# Nanobody interface review: UPF0102 protein A2X37_01350

The target is the bacterial UPF0102 protein A2X37_01350, possibly a single domain of it.

Target sequence: MTRIATGKKAEDMAAEYLQAKGMIVIERNFRAKTGEIDLIARDADEIVFVEVRARASSGYGGAAASVDASKRRKVVRAASVWLAARGWDGPCRFDVVAVQGGRLEHIPGAFEADSR

Starting nanobody (VHH), numbered sequentially along the chain: QVQLVESGGGLVQAGGSLRLSCAASRSSVFLAFMGWYRQAPGKQRELVADILVLDWTQYADSVKGRFTIARDNAKNTAYLQMNSLKPEDTAVYYCNAVDLDDIFGELWGQGTQVTVSS

Folding the sequences together gives this model.
């Protein structure tokens, strides 16, 4: 069973992709009780919280680019902890990187912190 | 040790309003966020609303437009204004927060009962 190794491979691919786009990956696998963030990056003067998704081989149920409301909430809560700890009050966004079979789909601003 | 103390619950007629408060027991603590969950008998605990850094807010779909969360950082207190209450809002409401000194833990209040009669 290679689930952990598969997730690490997808995360490595996502990190390399973002770096090739000129972003700086500043932290990986940030954890708090209320959630986790796969990658945290800087894109110019913006902090980018990145959720990495390894797509299943199934074509159905494959909204691989979308993140359900419960997961978004956990990521946003974890981001709040990270921002508070660093004292960051500048611009932020949440991206998704979906990885399947060596291919990447990067969705900048995939969801927002506010659920207006 | 930090405790969260809820107040403001009670019995109210449908269509009425209540305002819940949640205060941290020590003013020197810094909370990364504060929020409210609720649990009705036989149901799972569900998020109602939270308020995060930069005053980001999140609401359950079932309460959008009726409930408003606010935070007074100087008092380490969160408020939940609950308007247009419905019988299905009946639940125990729990305050929740994360202390920056222990990000692997969560703080939970003891809960306050909200009962909405039809």
């Amino acid at each position: 069973m290679t689930r952990i190794a598969t997730g690490k491979k997808a995360e490595d691919m996502a990190a390399e992709y973002l770096q090739a786009k000129g972003m700086i990956v500043i932290e990986r696998n940030f954890r708090a009780k209320t959630g986790e963030i796969d990658l945290i990056a800087r894109d110019a003067d913006e902090i980018v919280f990145v959720e990495v998704r390894a797509r299943a081989s199934s074509g159905y149920g494959g909204a691989a680019a979308s993140v359900d409301a419960s997961k978004r909430r956990k990521v946003v809560r974890a981001a709040s902890v990270w921002l508070a700890a660093r004292g960051w009050d500048g611009p932020c966004r949440f991206d998704v990187v979906a990885v399947q079979g060596g291919r990447l789909e990067h969705i900048p601003g995939a969801f927002e912190a506010d659920s207006r | 040790q930090v405790q969260l103390v809820e107040s403001g619950g009670g019995l109210v007629q449908a269509g009425g309003s209540l305002r819940l408060s949640c205060a941290a027991s020590r003013s020197s603590v810094f909370l990364a966020f504060m929020g409210w969950y609720r649990q009705a008998p036989g149901k799972q605990r569900e998020l109602v609303a939270d308020i995060l850094v930069l005053d980001w807010t999140q609401y359950a779909d079932s309460v959008k437009g009726r409930f408003t969360i606010a935070r007074d950082n100087a008092k380490n207190t969160a408020y939940l204004q609950m308007n247009s209450l419905k019988p299905e809002d009946t639940a125990v409401y729990y305050c929740n927060a994360v202390d920056l000194d222990d990000i692997f833990g969560e703080l939970w209040g003891q809960g306050t009962q909200v009962t909405v009669s039809s």

Every structure and binding outcome here comes from computation, and none from measurement.

## CDR1 and CDR2 along the target's helix

Round 1 pairs F33→V with L52→V in the binder, and predicted affinity falls. In the starting design, F33 in CDR1 rests against target T34, R77 and V81, while L52 in CDR2 covers target V76 and S80. The variant cannot be placed reliably, so its contacts are unknown. Both valines are smaller than the residues they replace and may fall short of the helix. The starting sequence remains the working design.

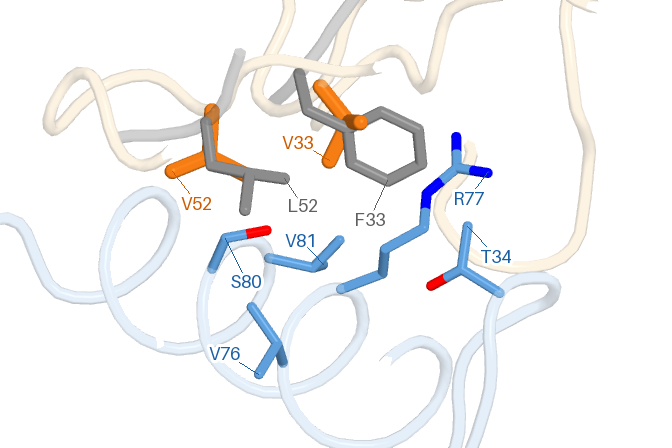
F33→V and L52→V near target T34, V76, R77, S80 and V81, with old side chains gray, new ones orange and target residues blue. Here and below, any dashes link polar atoms that lie close in one sampled model; the discussion ignores those that don't recur across predictions.

Round 2 evaluates D50→E, L52→F, V53→F and W56→K, all in CDR2. This binder is predicted to bind more strongly and becomes the working design. Binder D50 forms a salt bridge with target R77, and the longer E50 reaches R73 as well. F52 keeps target V76 and trades S80 for R77.

The hydrophobic patch formed by target L83, C92, F94 and A113 changes hands. Binder W56 covers it before the round, and F53 covers it afterward, retaining the backbone hydrogen bond that V53 makes to target S80. Of its old partners, position 56 keeps only A113. An aromatic ring suits this largely nonpolar surface, but none of the four changes can be credited separately.

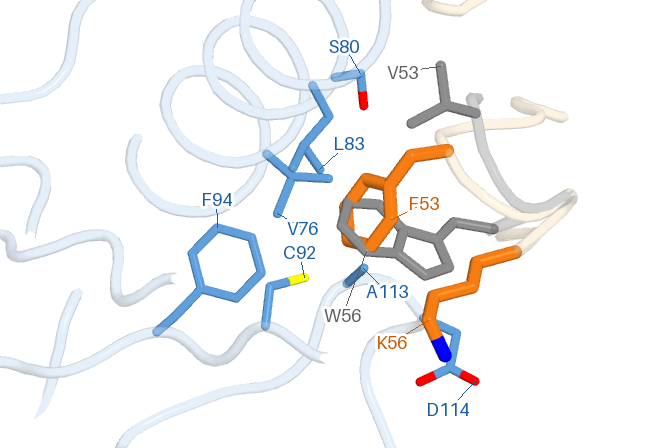
V53→F and W56→K with target V76, S80, L83, C92, F94, A113 and D114.

## The hydrophobic patch, the arginines and the CDR3 edge

Round 3 combines F53→L and E106→K, which together appear to strongly disfavor predicted binding. The model finds no dependable placement, and neither change is kept. Leucine may fill the patch less completely than the F53 ring. In CDR3, binder E106 lies against target T34, and a lysine there would put positive charge near target K33. Either could be responsible.

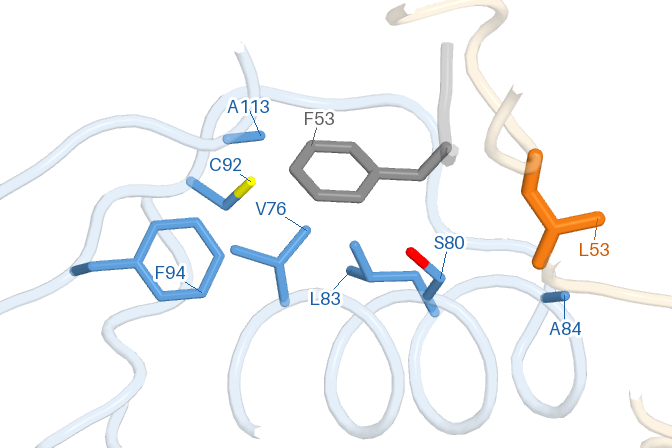
F53→L laid onto the earlier design's pose, with target V76, S80, L83, A84, C92, F94 and A113.

Round 4, with E50→S and V98→F, gives a large loss in predicted affinity, and the working design stands. Serine cannot replace the salt bridges from binder E50 to target R73 and R77. V98 in CDR3 only grazes target V81, and a phenylalanine may not fit there. Both explanations are inferences, since the binding mode is unresolved.

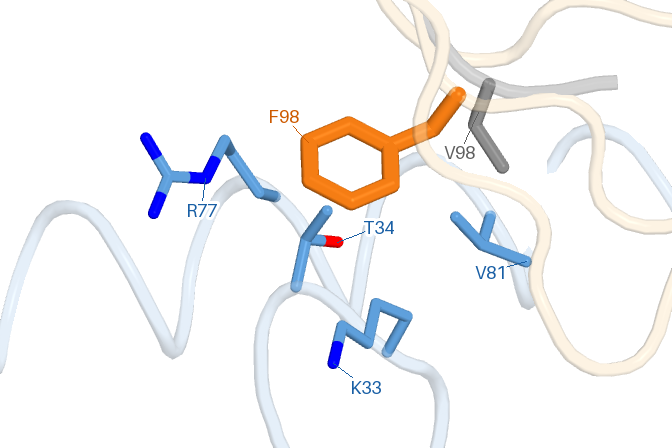
V98→F laid onto the earlier design's pose, with target K33, T34, R77 and V81.

Round 5 evaluates F52→Y, F104→Y and E106→T. The variant is expected to bind more tightly than the working design and replaces it. Binder Y52 stays on target V76 but leaves R77. In CDR3, F104 leans on target R31, whereas Y104 only brushes R31 and K33, and position 106 shifts from target T34 to K33. Binder T57 also picks up a backbone hydrogen bond to target D114. The added hydroxyls may suit these polar surroundings, but the contacts do not clearly explain the gain.

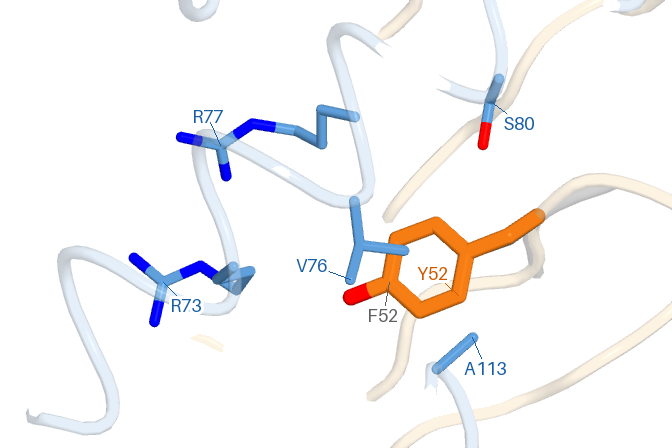
F52→Y with target R73, V76, R77, S80 and A113.

## Side chains around target V81

Round 6 brings F33→A, Y52→F and Y104→P, a set that appears strongly unfavorable for modelled binding and is dropped. No credible complex emerges. Binder F33 spans target T34, R77, S80 and V81, a surface alanine is too small to cover. Proline at 104 could distort CDR3 right beside binder I103, whose backbone hydrogen-bonds to that of target K33. F52 is a less likely cause, as an earlier working design carries it.

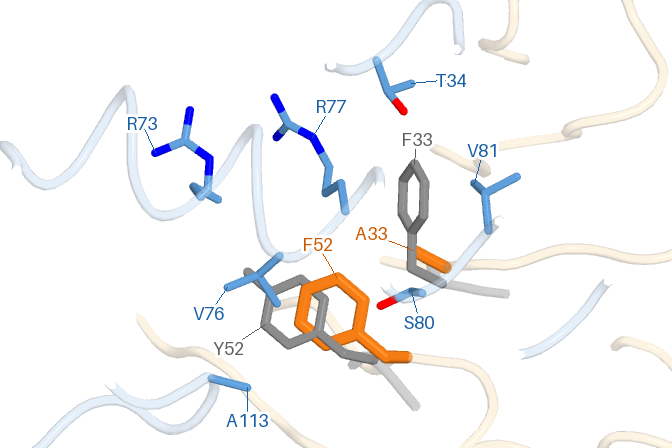
Y52→F and F33→A laid onto the earlier design's pose, with target T34, R73, V76, R77, S80, V81 and A113.

For round 7, the changes are A32→L, E50→D, Q58→R and L100→V, and predicted affinity drops steeply. The variant's position is uncertain, and it is set aside. Binder A32 sits against target S80 and V81, where leucine may be too bulky. Binder L100 covers target V81 and A84, which valine may not reach. Aspartate shortens the acid facing target R73 and R77, although the starting design accommodates it. Arginine at 58, replacing a glutamine that touches target S115, could add positive charge near R73.

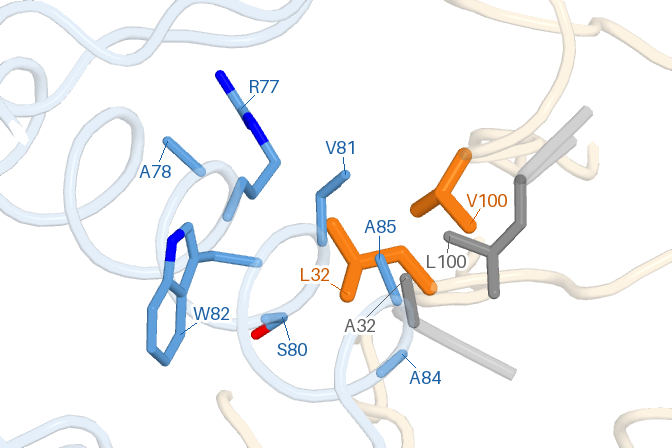
L100→V and A32→L laid onto the earlier design's pose, with target R77, A78, S80, V81, W82, A84 and A85.

Round 8 tests F53→L, Q58→T and I103→W. This binder is predicted to bind far more weakly than the working design, which is retained. Binder I103 nestles among target F30, A32 and V81, and tryptophan could crowd that site and disturb the backbone bond to target K33. The variant also gives up the F53 ring again and shortens the side chain next to target S115. Without a trustworthy structure, these effects cannot be separated.

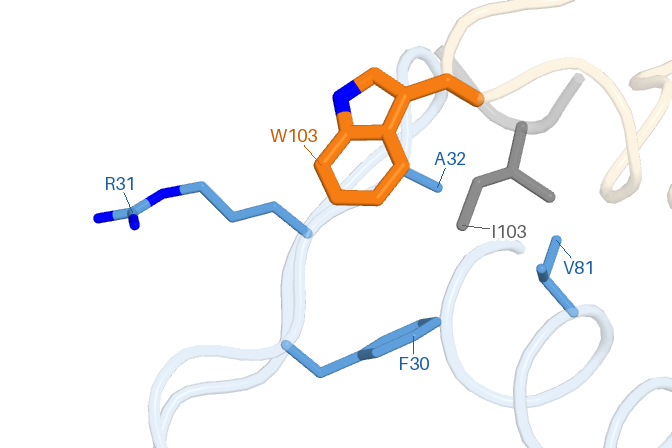
I103→W laid onto the earlier design's pose, with target F30, R31, A32 and V81.

## CDR2 between the helix and the target's loops

Taken together, the round 9 changes F53→R and Y59→E appear to weaken predicted binding greatly, and neither is adopted. The modelled arrangement is unreliable. Binder Y59 has no consistent contact with the target, so suspicion falls mainly on position 53. Arginine there would set a charge against target L83, C92 and F94, which offer little to compensate for its burial.

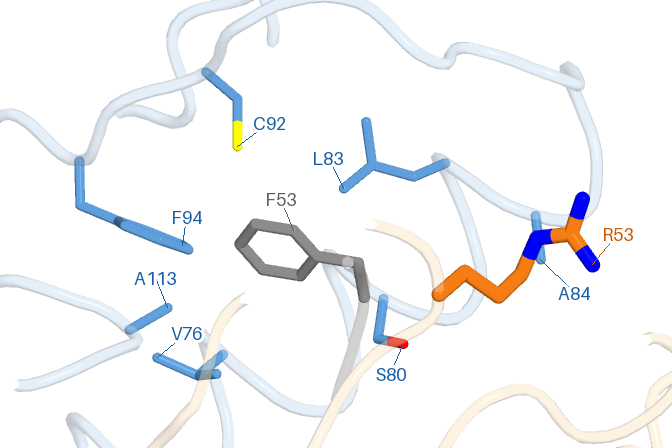
F53→R with target V76, S80, L83, A84, C92, F94 and A113.

Round 10 introduces Y52→W, F53→H and T106→M, for a large predicted loss of affinity. The model does not settle on a complex, and the working design stays. Histidine keeps a ring at 53, but a smaller and more polar one that probably suits the patch less well. Tryptophan adds bulk where binder Y52 meets target V76, and methionine removes the hydroxyl beside target K33.

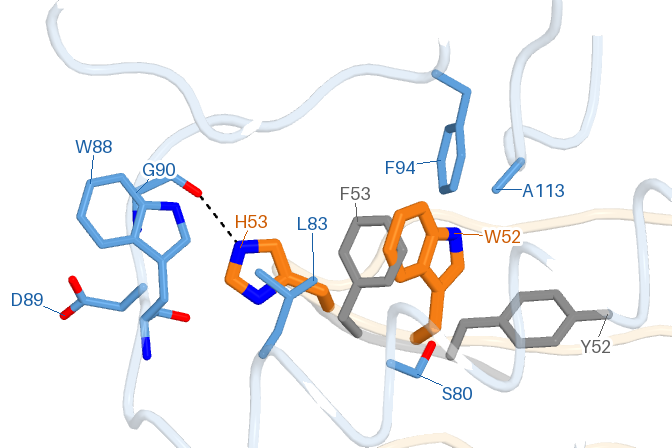
F53→H and Y52→W with target S80, L83, W88, D89, G90, F94 and A113.

Round 11 evaluates F33→L and Y52→V. The variant is expected to bind more weakly than the working design and is not carried forward. Binder L33 still meets target T34, R77 and S80 but misses V81, while V52 retains target V76. Binder A32 and L100 also lose V81, and A32 leaves target S80. Binder V98 does move onto V81, and Q58 gains a hydrogen bond to the backbone of target A113, but these evidently do not compensate. The F33 ring may help seat its neighbors on the helix, though this round, like round 1, also puts valine at 52.

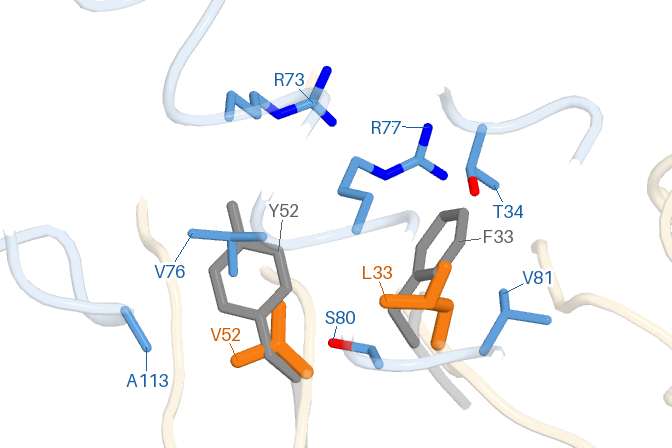
F33→L and Y52→V with target T34, R73, V76, R77, S80, V81 and A113.

In round 12, L54→Y, K56→A and Y104→V collectively appear to disfavor computed binding by a wide margin, and are discarded. Locally, the contacts look sound. Binder Y54 keeps the contact L54 has with target D89 and adds hydrogen bonds to the backbone of D89 and G90. A56 still touches target A113 and D114, though without the lysine's complementary charge, and V104 rests on target K33. However, binder A32 loses target S80, and F33 loses S80 and V81. The new bonds to the loop may come at the cost of CDR1's hold on the helix.

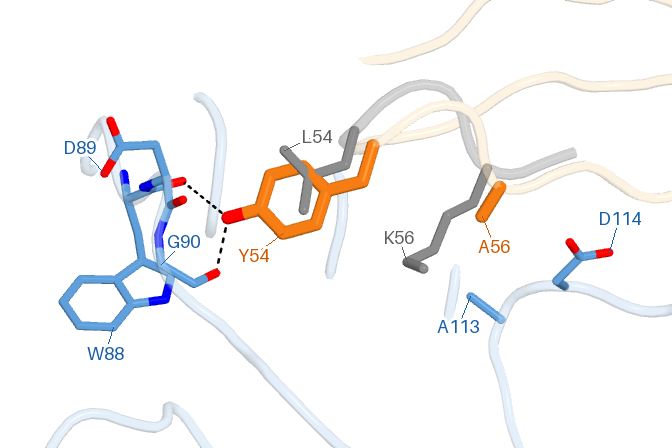
L54→Y and K56→A with target W88, D89, G90, A113 and D114.

Round 13 makes L31→N, A32→G, T57→L and Y59→K, and predicted affinity falls sharply, leaving the working design in place. Position 31 skims target A84 before and after. Binder G32 replaces alanine's packing against target S80 and V81 with a backbone hydrogen bond to S80. L57 gives up threonine's backbone bond to target D114 and lies against S80, F94 and A113, while K59 comes close to the like-charged target R73. Binder F33 again loses target S80 and V81, and F53 no longer packs against S80. Charge repulsion and a shifted fit on the helix are both plausible causes.

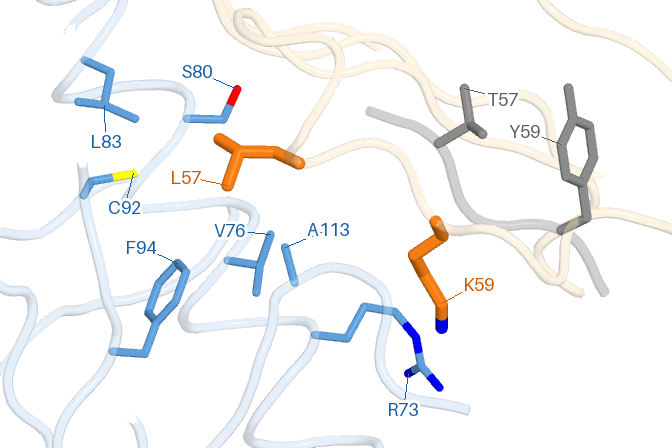
T57→L and Y59→K, with the old binder laid onto the new pose, beside target R73, V76, S80, L83, C92, F94 and A113.

Round 14 evaluates E50→D, F53→S, K56→R and G105→A. This binder is predicted to be much weaker than the working design and is rejected. Its contacts cannot be assigned. Serine is the most drastic change, as it would leave the hydrophobic patch largely uncovered. Aspartate and arginine preserve the charges facing the target's arginines and D114, respectively, but alter their reach. Alanine may restrict CDR3 where binder G105 passes target K33.

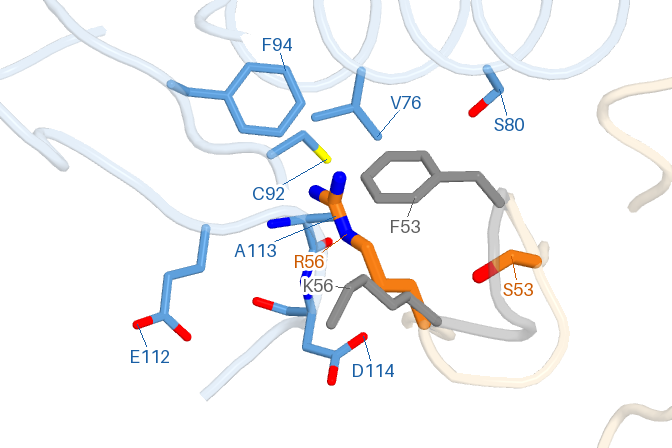
F53→S and K56→R laid onto the earlier design's pose, with target V76, S80, C92, F94, E112, A113 and D114.

## The target's strand and the flanks of the helix

As a group, the round 15 changes F53→M, T57→H and I103→P appear very unfavorable for predicted binding, and none is kept. Binder M53 touches target S80, L83 and A84 but loses C92, F94, A113 and the backbone bond to S80. H57 preserves the backbone bond to target D114. Proline has no amide hydrogen to donate, and binder P103 loses both the bond to target K33 and the contacts with target F30, A32 and V81. Binder T106 leaves K33 too. Two separate anchors erode together, which probably explains the size of the loss.

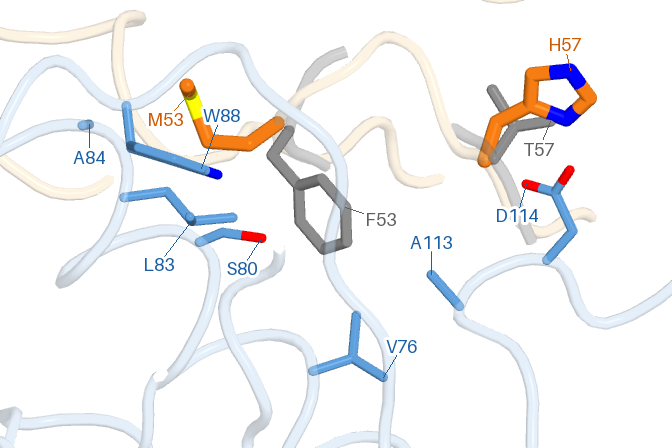
F53→M and T57→H with target V76, S80, L83, A84, W88, A113 and D114.

Round 16 carries L31→V, A32→Y, K56→H and L100→F, with a large drop in computed affinity and no well-defined complex. The working design is unchanged. Binder A32 and L100 both abut target V81, so aromatic rings at both could push the binder off the helix. Histidine would remove most of the positive charge near target D114. Binder L31, only marginally in contact with target A84, seems less likely to matter.

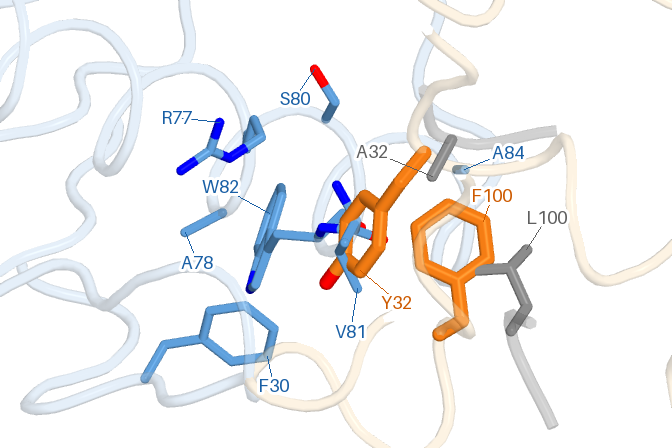
L100→F and A32→Y laid onto the earlier design's pose, with target F30, R77, A78, S80, V81, W82 and A84.

Round 17 tests K56→H and I103→V. The variant is expected to bind far more weakly than the working design, which stays. Valine is only one carbon smaller than isoleucine, yet it may leave a gap among target F30, A32 and V81. Because K56→H recurs here, the previous round's loss cannot be blamed safely on its bulky rings. The binder's placement is again uncertain, so no contacts show which change matters.

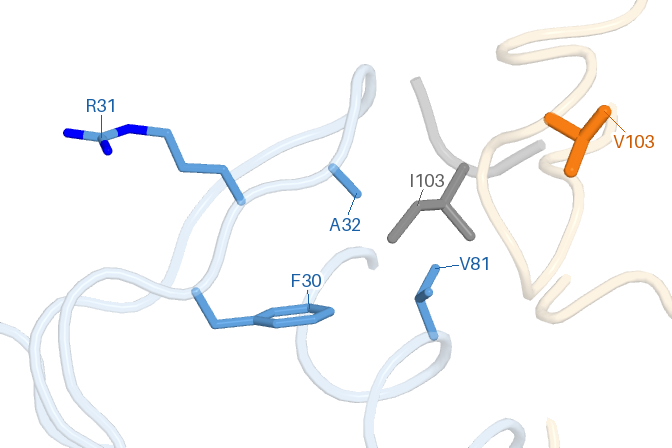
I103→V laid onto the earlier design's pose, with target F30, R31, A32 and V81.

Round 18 pairs L31→R and Q58→W, which together appear to favor predicted binding, and the variant becomes the working design. Binder R31, like the leucine, only grazes target A84. Position 58 moves from target S115 to R73, where tryptophan's broad ring could support a cation–π interaction. Meanwhile, binder E50 loses its salt bridge to R73, Y37 its hydrogen bond to target R77, and T57 its backbone bond to target D114. The tryptophan contact is a plausible source of the gain, but neither change is tested alone.

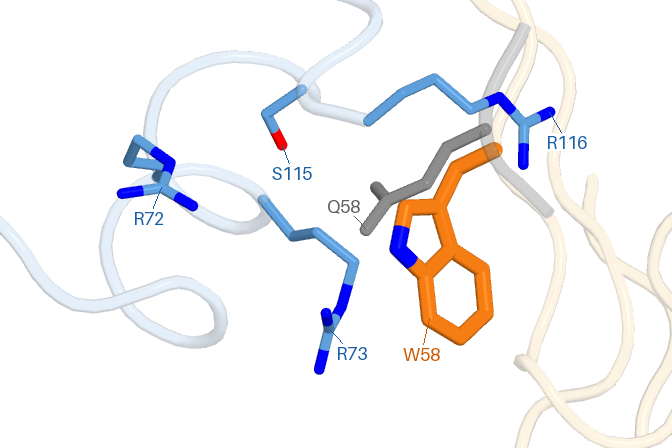
Q58→W with target R72, R73, S115 and R116.

## What the target wants from a binder

The round 18 design is the best overall, with a confidently modelled interface and much stronger predicted binding than the start. It carries L31→R, D50→E, L52→Y, V53→F, W56→K, Q58→W, F104→Y and E106→T.

Final sequence: QVQLVESGGGLVQAGGSLRLSCAASRSSVFRAFMGWYRQAPGKQRELVAEIYFLDKTWYADSVKGRFTIARDNAKNTAYLQMNSLKPEDTAVYYCNAVDLDDIYGTLWGQGTQVTVSS

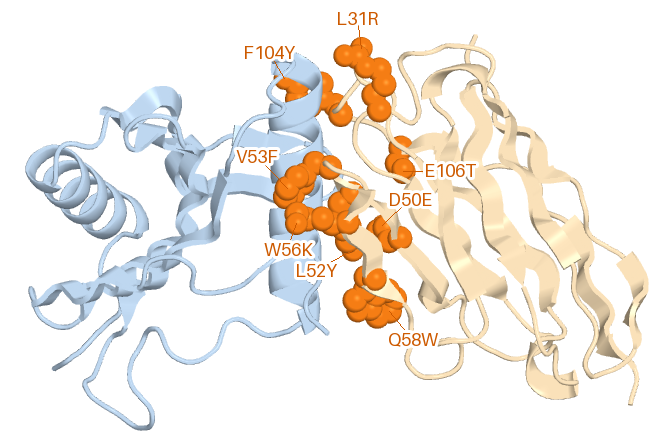
The whole final complex, with the target pale blue, the binder pale orange and the side chains that differ from the start as orange spheres.

Every round alters several residues, so preferences at single positions are inferred. The predictions favor an aromatic ring on the patch formed by target L83, C92, F94 and A113, supplied here by binder F53 along with its backbone bond to target S80. Every variant that replaces this phenylalanine fares much worse.

Around target V81, they favor a small A32, an aromatic F33, and aliphatic L100 and I103 on the binder, with the backbone of I103 bonded to target K33. They also favor an acid at binder position 50 for target R77, tyrosine at 52 over target V76, lysine at 56 near target D114, tryptophan at 58 against target R73, and threonine at 106 beside target K33.

The predictions argue against shrinking F33, putting polar or charged residues at 53, adding bulk at 32, placing proline at 103 or 104, and bringing positive charge close to target R73. New hydrogen bonds at the rim do not appear to make up for lost packing against target S80 and V81.